The target is a Nudix hydrolase domain-containing protein from the Patescibacteria group, and the binder is a 70-residue helical minibinder.

Target sequence: MKPVKNIEIILRAIIVNSDKILLCVSNDQPPIHYLPGGHLEYGETLEECLKREIKEEVGAVVKTSRFMETFENFFKWRGENHHEINLLYEVTLKTVNPEKIKCQESHISITWLAVSAIPKSRLLPASIHQYLIKYFNH

Starting binder: QRINEANLSPAERQRLRQRRERHREYRLRLIQQAVDDNRDNPAIAAFLAQLPGPPTAEDYQRAYAILLRQ

The predicted pose of the binder on its target:
């Protein structure tokens, strides 16, 4: 009997303030850097998902959002083939006050990376990294 | 503002646990993809060739550490 194969939908937020982009930093060793966001859950709209993930990971309220791009990713994980769709959104927050922008999770943190530093960063996944390099005209 | 688990219903607590697990799995997948995208790097190839079997999650994290030093 074959396992049920699902397509995963992941939303990711591009949040820029004063020429810096907001990234999540994991407490893995070594740490990884990636855009805030997460998986769409059954029963929520894309907008609801984006707002929920930003609140949970960044501790902030979404002011505006705009769909930008879709990336498909096919990979093997633990012997299984996987298919995921990443939806990128440009997002603005109701406040960018550093004292108000704090991660709610103890296993990750957030940081602001200069947009000019994106090309030499090791932001993951590589597809999003390359998109951001192009998007910011590097 | 911090997460206060005492204020969460059982369903909310389960959702939080599931979310954390999905995020952990996703981070591990990102690491594996970064390593796999660089298997032609000599340091990565040498590290992976020494493994007794298929790489574990810990092996991928170690390979990723090697990649970052490149």

The site on the target includes an acidic patch (E53, E56, E57 and E105), an aromatic stretch of strand (F75 and W77), and nonpolar loop residues (P30, I32, L124 and P125). The binder lays its first helix across these features, while its third helix meets the nonpolar loops. All structures and effects described here come from calculation, not from experiment. Each step makes substitutions in the binder and is compared with the parent, the best design up to that point.

## Step 1: E25→V/L28→A

In the first helix, E25 forms a salt bridge with target R78 and a hydrogen bond to target W77, against which L28 also rests. With E25→V/L28→A, predicted binding is essentially unchanged, and the parent stays. Both smaller side chains still reach W77. The polar links at position 25 seem dispensable, perhaps because solvent competes for them.

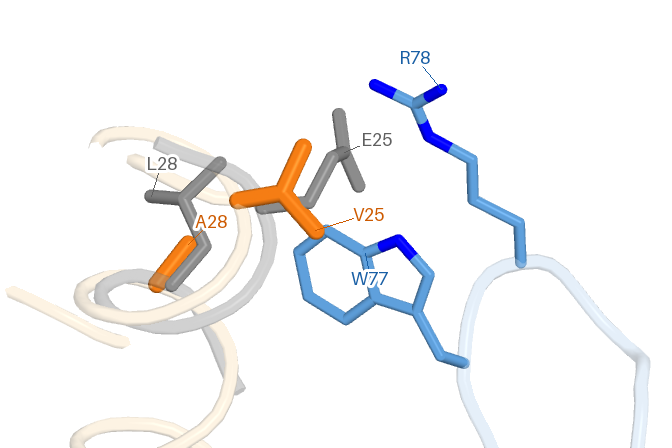
E25→V/L28→A beside target W77 and R78, with old side chains in gray, new ones in orange and target residues in blue. Each close-up shows one of several predicted models, with close polar atoms joined by dashes; the description keeps to bonds found in a majority of the models.

## Step 2: R22→Y/L67→K

Binder R22 pairs with target E41, while L67, in the third helix, only grazes target R122. The calculation disfavors R22→Y/L67→K, so neither substitution is kept. Y22 lies against target H39 and hydrogen bonds to it, but the salt bridge is gone and K67 finds no stable partner. The cost could come from either position.

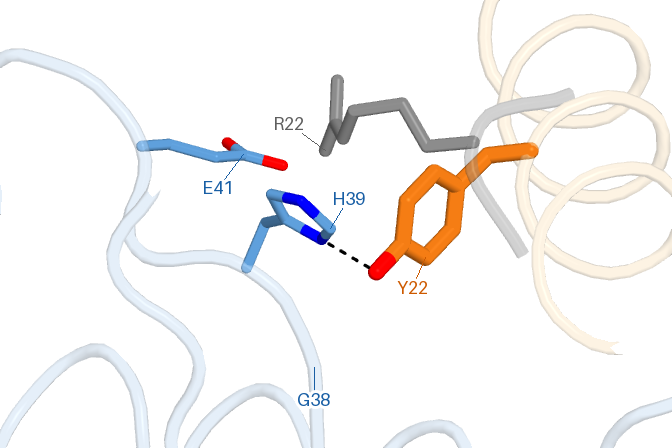
R22→Y with target G38, H39 and E41.

## Step 3: L30→Q/Q33→L

Binder L30 sits among target I32, Y34, L124 and P125, and Q33 hydrogen bonds to target N73. Exchanging them, L30→Q/Q33→L, is predicted to weaken binding and is dropped. Q30 retains only L124, and L33 trades the hydrogen bond for contact with target F75. The exchange probably mismatches both sites, putting an amide in a greasy hollow and leaving N73 without its partner.

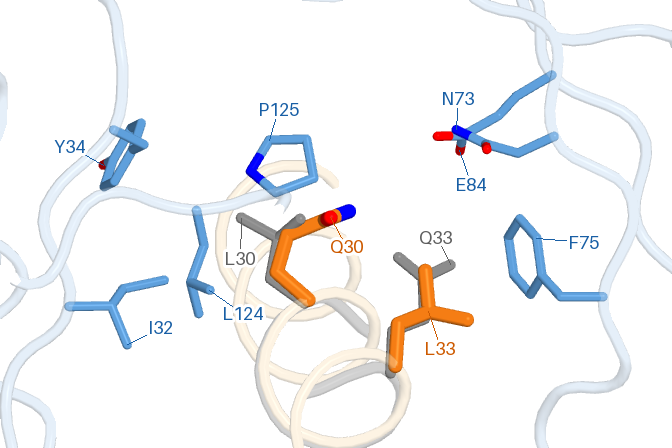
L30→Q/Q33→L among target I32, Y34, N73, F75, L124 and P125.

## Step 4: R2→F/Y64→V

R2, in the binder's N-terminal loop, brushes target Q104; Y64, in the third helix, covers target P30, I32 and L124. Predicted binding is reduced by R2→F/Y64→V, and the parent stands. F2 settles against target C103 and Q104, but V64 scarcely reaches L124, and binder L68 loses target P30. Valine may be too short to span these loops.

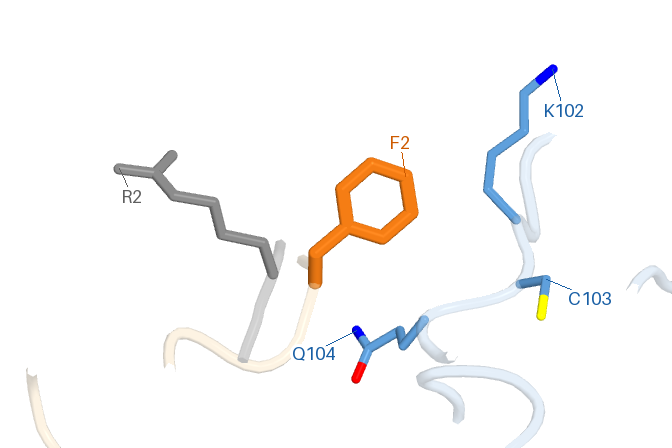
R2→F near target K102, C103 and Q104.

## Step 5: R20→Y/H23→S

Binder R20 forms a salt bridge with target E105, and H23 leans on target E57. R20→Y/H23→S leaves predicted binding about where it was and is not adopted. Both new residues contact target H107, the serine through a hydrogen bond. These contacts may simply compensate for those surrendered at the acidic patch.

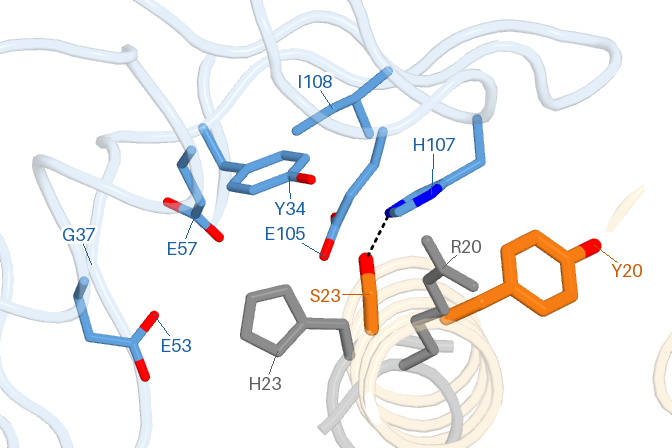
R20→Y/H23→S with target E57, E105 and H107.

## Step 6: H23→R/R29→Q

Binder H23 rests on target E57, while R29 lies over target F75 and W77 and pairs with target E8 and E84. H23→R/R29→Q is predicted to strengthen binding, and this design becomes the parent.

R23 forms salt bridges with target E53, E56, E57 and E105, despite the like charge of target R52 nearby. Q29 gives up the ionic links but keeps the aromatic contacts, and binder R19 gains a salt bridge to target E41. Clustered carboxylates should suit a long cation better than a mostly neutral histidine, although the two substitutions are not tested apart.

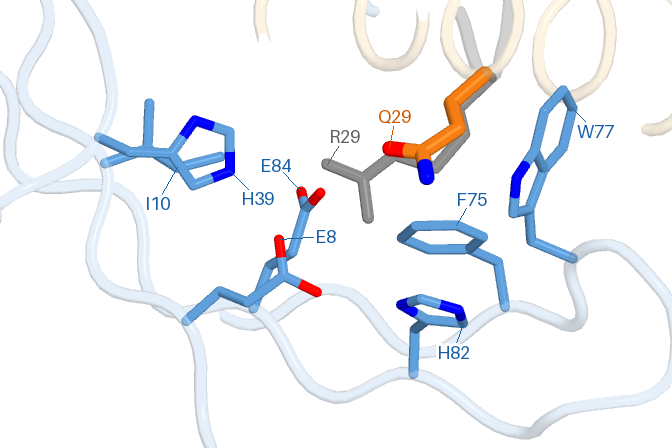
R29→Q with target E8, F75, W77 and E84.

## Step 7: R20→Y/Q61→R

Binder R20 lies along target E105 and pairs with it; Q61, in the third helix, skims target D28, Q29 and P30. Predicted binding hardly moves with R20→Y/Q61→R, and the parent is retained. Y20 still contacts E105, binder R27 picks up a salt bridge to it, and R61 pairs with D28. Added ion pairs evidently need not bring a net gain.

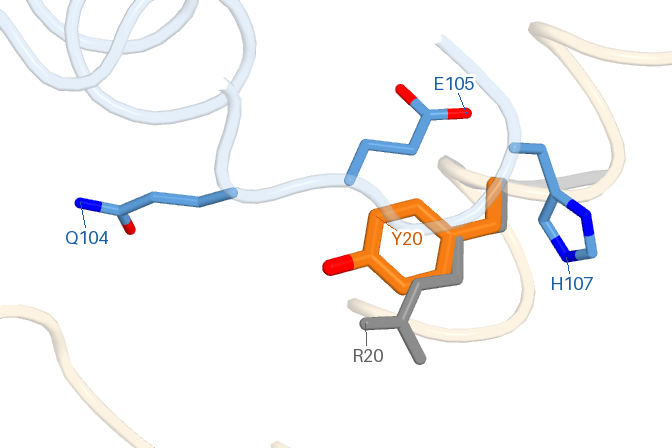
R20→Y beside target Q104, E105 and H107.

## Step 8: L28→K/I31→T

Binder L28 contacts target W77, and I31 contacts target I32. For L28→K/I31→T, the calculation shows no clear preference, so the parent remains. K28 keeps W77, presumably through its methylene chain, while bringing positive charge close to target R78. T31 makes only glancing contact with I32. Some polarity appears tolerable at both positions.

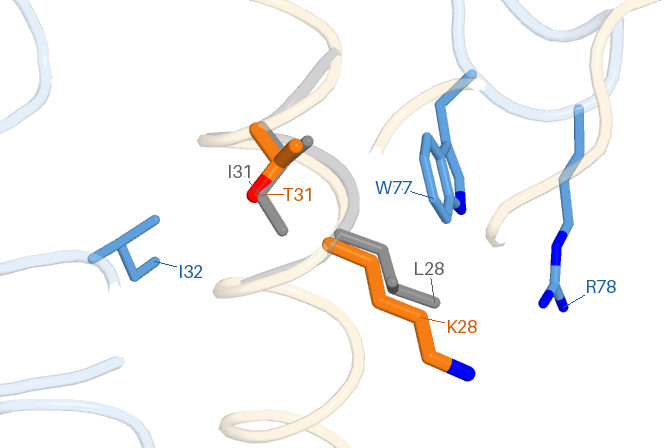
L28→K/I31→T with target I32, W77 and R78.

## Step 9: I31→W/Y64→I

Binder I31 and Y64 both touch target I32, and Y64 also covers target P30 and L124. I31→W/Y64→I is predicted to diminish binding and is discarded. W31 spreads along the target loop from D28 to I32, whereas I64 holds only P30, which binder A65 loses. As in step 4, a branched aliphatic residue covers less than the tyrosine did, a plausible shared cause, though the bulky tryptophan may contribute.

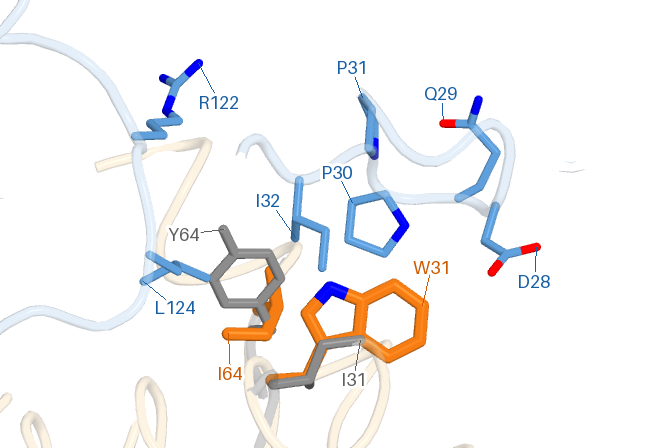
I31→W/Y64→I against target D28, P30, I32 and L124.

## Step 10: R22→Q/R23→P

In the current parent, R22 rests on target H39 and R23 engages the acidic patch. With R22→Q/R23→P, predicted binding is sharply reduced, and the pair is rejected. The calculation gives no reliable binding arrangement, so new contacts cannot be read. Proline is the likelier cause: it removes the charge and, lacking a backbone NH, tends to disrupt a helix.

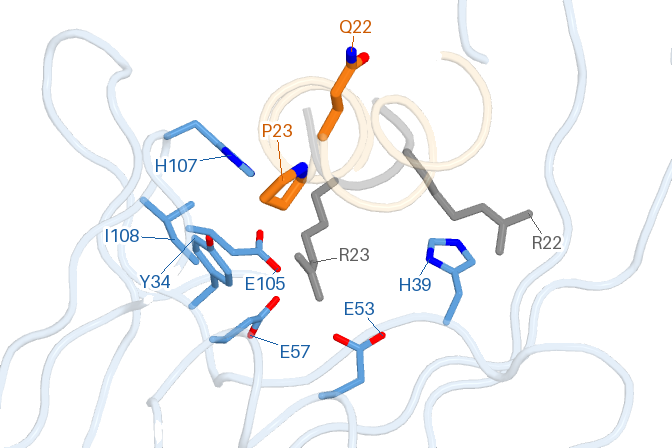
R22→Q/R23→P with target H39, E53, E57 and E105.

## Step 11: R20→N/R22→Q

R20→N/R22→Q replaces the binder arginines that contact target E105 and H39, respectively. Predicted binding is practically unchanged, and the parent carries on. N20 is left at the margin of E105, while Q22 keeps H39. Neither charge appears essential here, and the tolerance of Q22 points further toward proline as the problem in step 10.

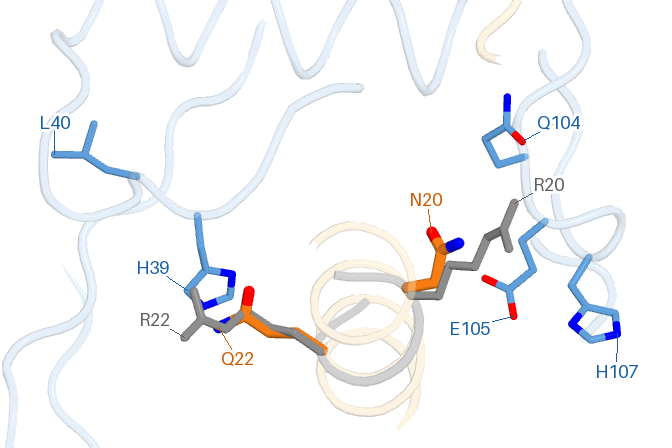
R20→N/R22→Q near target H39, Q104 and E105.

## Step 12: R23→K/L68→M

Binder R23 bridges the target's clustered glutamates, and L68, in the third helix, lies against target P30 and R122. R23→K/L68→M is about neutral for predicted binding and is not carried forward. K23 pairs with target E53, E56 and E57, though not E105, and M68 preserves the leucine's contacts. This suggests that positive charge matters more at position 23 than arginine's particular shape.

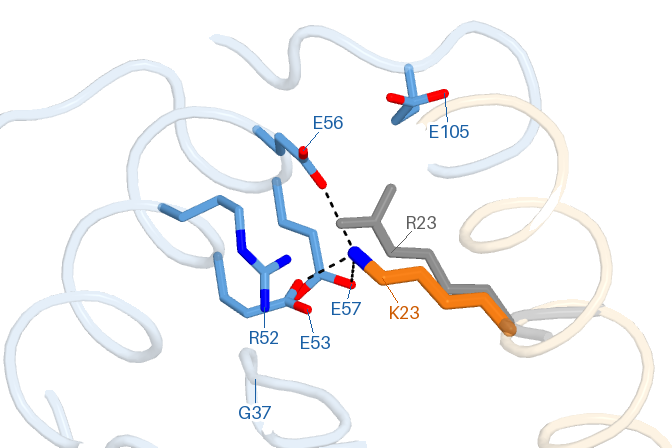
R23→K among target R52, E53, E56, E57 and E105.

## Step 13: Q32→R/A65→I

Binder Q32 hydrogen bonds to the backbone of target K76 and lies on target W77; A65 touches target P30. Q32→R/A65→I is disfavored by the calculation, leaving the parent in place. R32 keeps W77 but loses the hydrogen bond, and I65 gains no new partner. Glutamine may have the length needed to reach that backbone, or isoleucine may crowd P30.

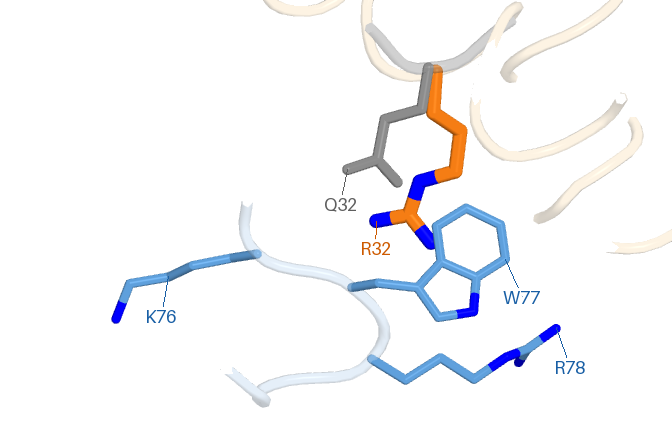
Q32→R beside target K76, W77 and R78.

## Step 14: Y26→T/I31→V

Binder Y26 lies against target I10, R12 and H39 and hydrogen bonds to R12, while I31 meets target I32. Predicted binding is improved by Y26→T/I31→V, which becomes the new parent.

T26 only just reaches R12 and H39. V31 keeps I32, although binder R27, L30 and Y64 lose it, and R23 gains packing against target E57. The contacts, mostly losses, do not explain the improvement. Smaller side chains might let the helix seat more comfortably, but neither substitution can be credited alone.

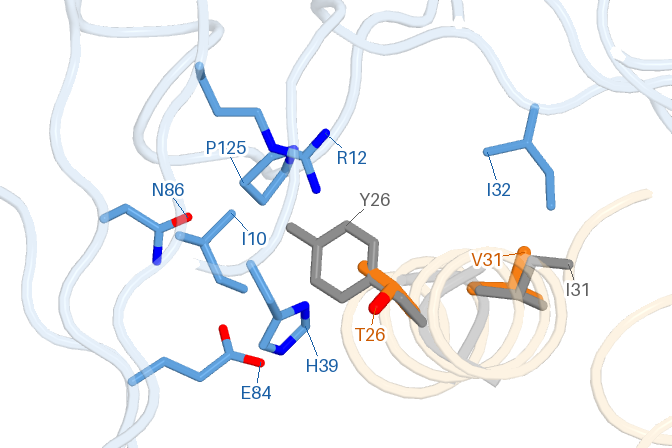
Y26→T/I31→V with target I10, R12, I32 and H39.

## Step 15: I3→Y/R27→S

I3, in the binder's N-terminal loop, grazes target Q104 and E105; R27 lies against target S26 and Y34 and pairs with target D28. The calculation predicts weaker binding for I3→Y/R27→S, which is set aside. Y3 contacts and hydrogen bonds to target E56. S27 hydrogen bonds to D28 and touches target I32, but probably cannot replace arginine's combination of reach and charge.

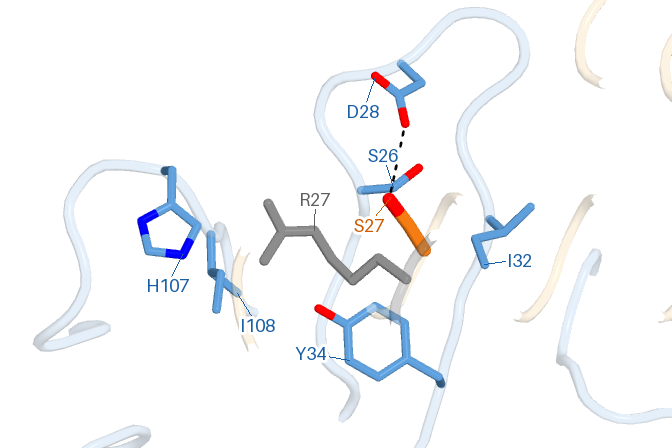
R27→S with target S26, D28, I32 and Y34.

## Step 16: L28→M/V31→N

Binder L28 rests on target W77, and V31 on target I32. L28→M/V31→N is predicted to diminish binding severely, and the parent is kept. No dependable model of the complex emerges. Asparagine is a poor helix former and a poor partner for isoleucine, but polarity alone seems an incomplete explanation, since threonine is tolerated here in step 8.

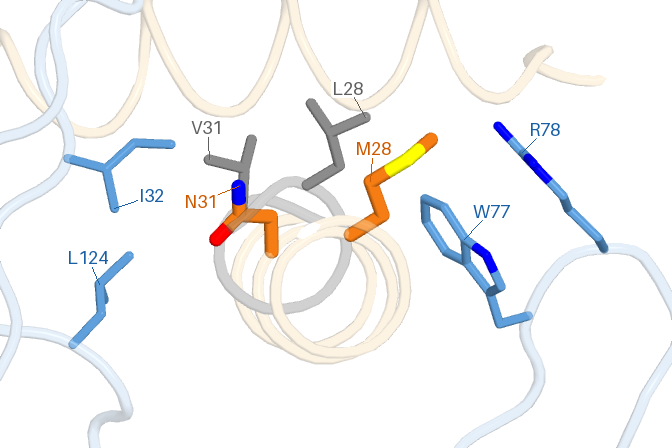
L28→M/V31→N laid onto the parent's pose, with target I32, W77, R78 and L124.

## Step 17: L28→M/L30→Y

Binder L28 contacts target W77, and L30 now sits on target L124 and P125. With L28→M/L30→Y, predicted binding stays much the same, and the parent is not replaced. M28 keeps W77 and adds target D28. Y30 preserves the leucine's contacts and hydrogen bonds to target R12, so a ring appears to fit where the glutamine of step 3 lost packing. The tolerance of M28 also implicates N31 in step 16.

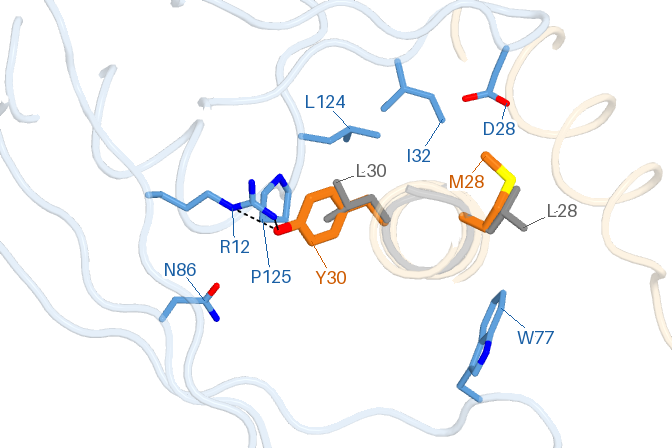
L28→M/L30→Y with target R12, D28, W77, L124 and P125.

## What the target wants from a binder

The best design is the one from step 14, carrying H23→R/Y26→T/R29→Q/I31→V. Its interface is modelled with confidence, and its predicted binding is greatly improved over the start.

Final binder: QRINEANLSPAERQRLRQRRERRRETRLQLVQQAVDDNRDNPAIAAFLAQLPGPPTAEDYQRAYAILLRQ

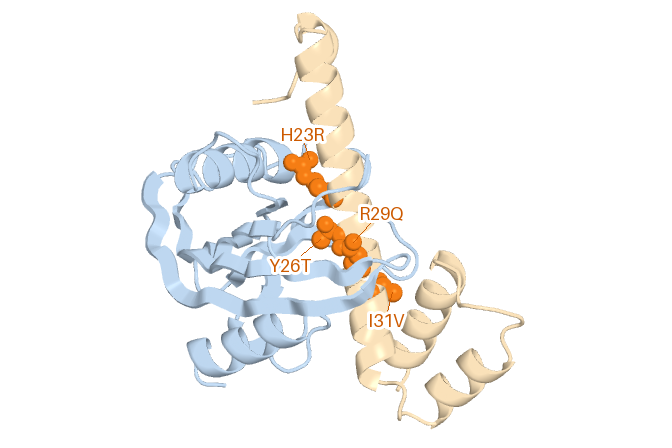
The final complex, with the target in pale blue, the binder in pale orange and side chains that differ from the start as orange spheres.

The predictions favor a continuous first helix whose chemistry follows the target surface. At the acidic patch, they favor arginine or lysine at binder position 23, supported by R19. Binder R27 supplies both packing and a charge partner for target D28. Against target F75 and W77, the favored design uses glutamines at 29, 32 and 33, the last two also hydrogen bonding to the target's K76 backbone and N73.

The nonpolar loops appear to suit leucine or tyrosine at binder position 30, a compact β-branched residue at 31, preferably valine alongside T26, and Y64, A65 and leucine or methionine at 68 in the third helix. Positions 20, 25 and 28 are comparatively permissive.

The calculations argue most strongly against proline at 23 and asparagine at 31. They also caution against shrinking R27 or Y64, replacing Q32, or swapping L30 and Q33. Because every substitution is tested with a partner, these preferences remain inferences, and extra contacts alone do not ensure stronger predicted binding.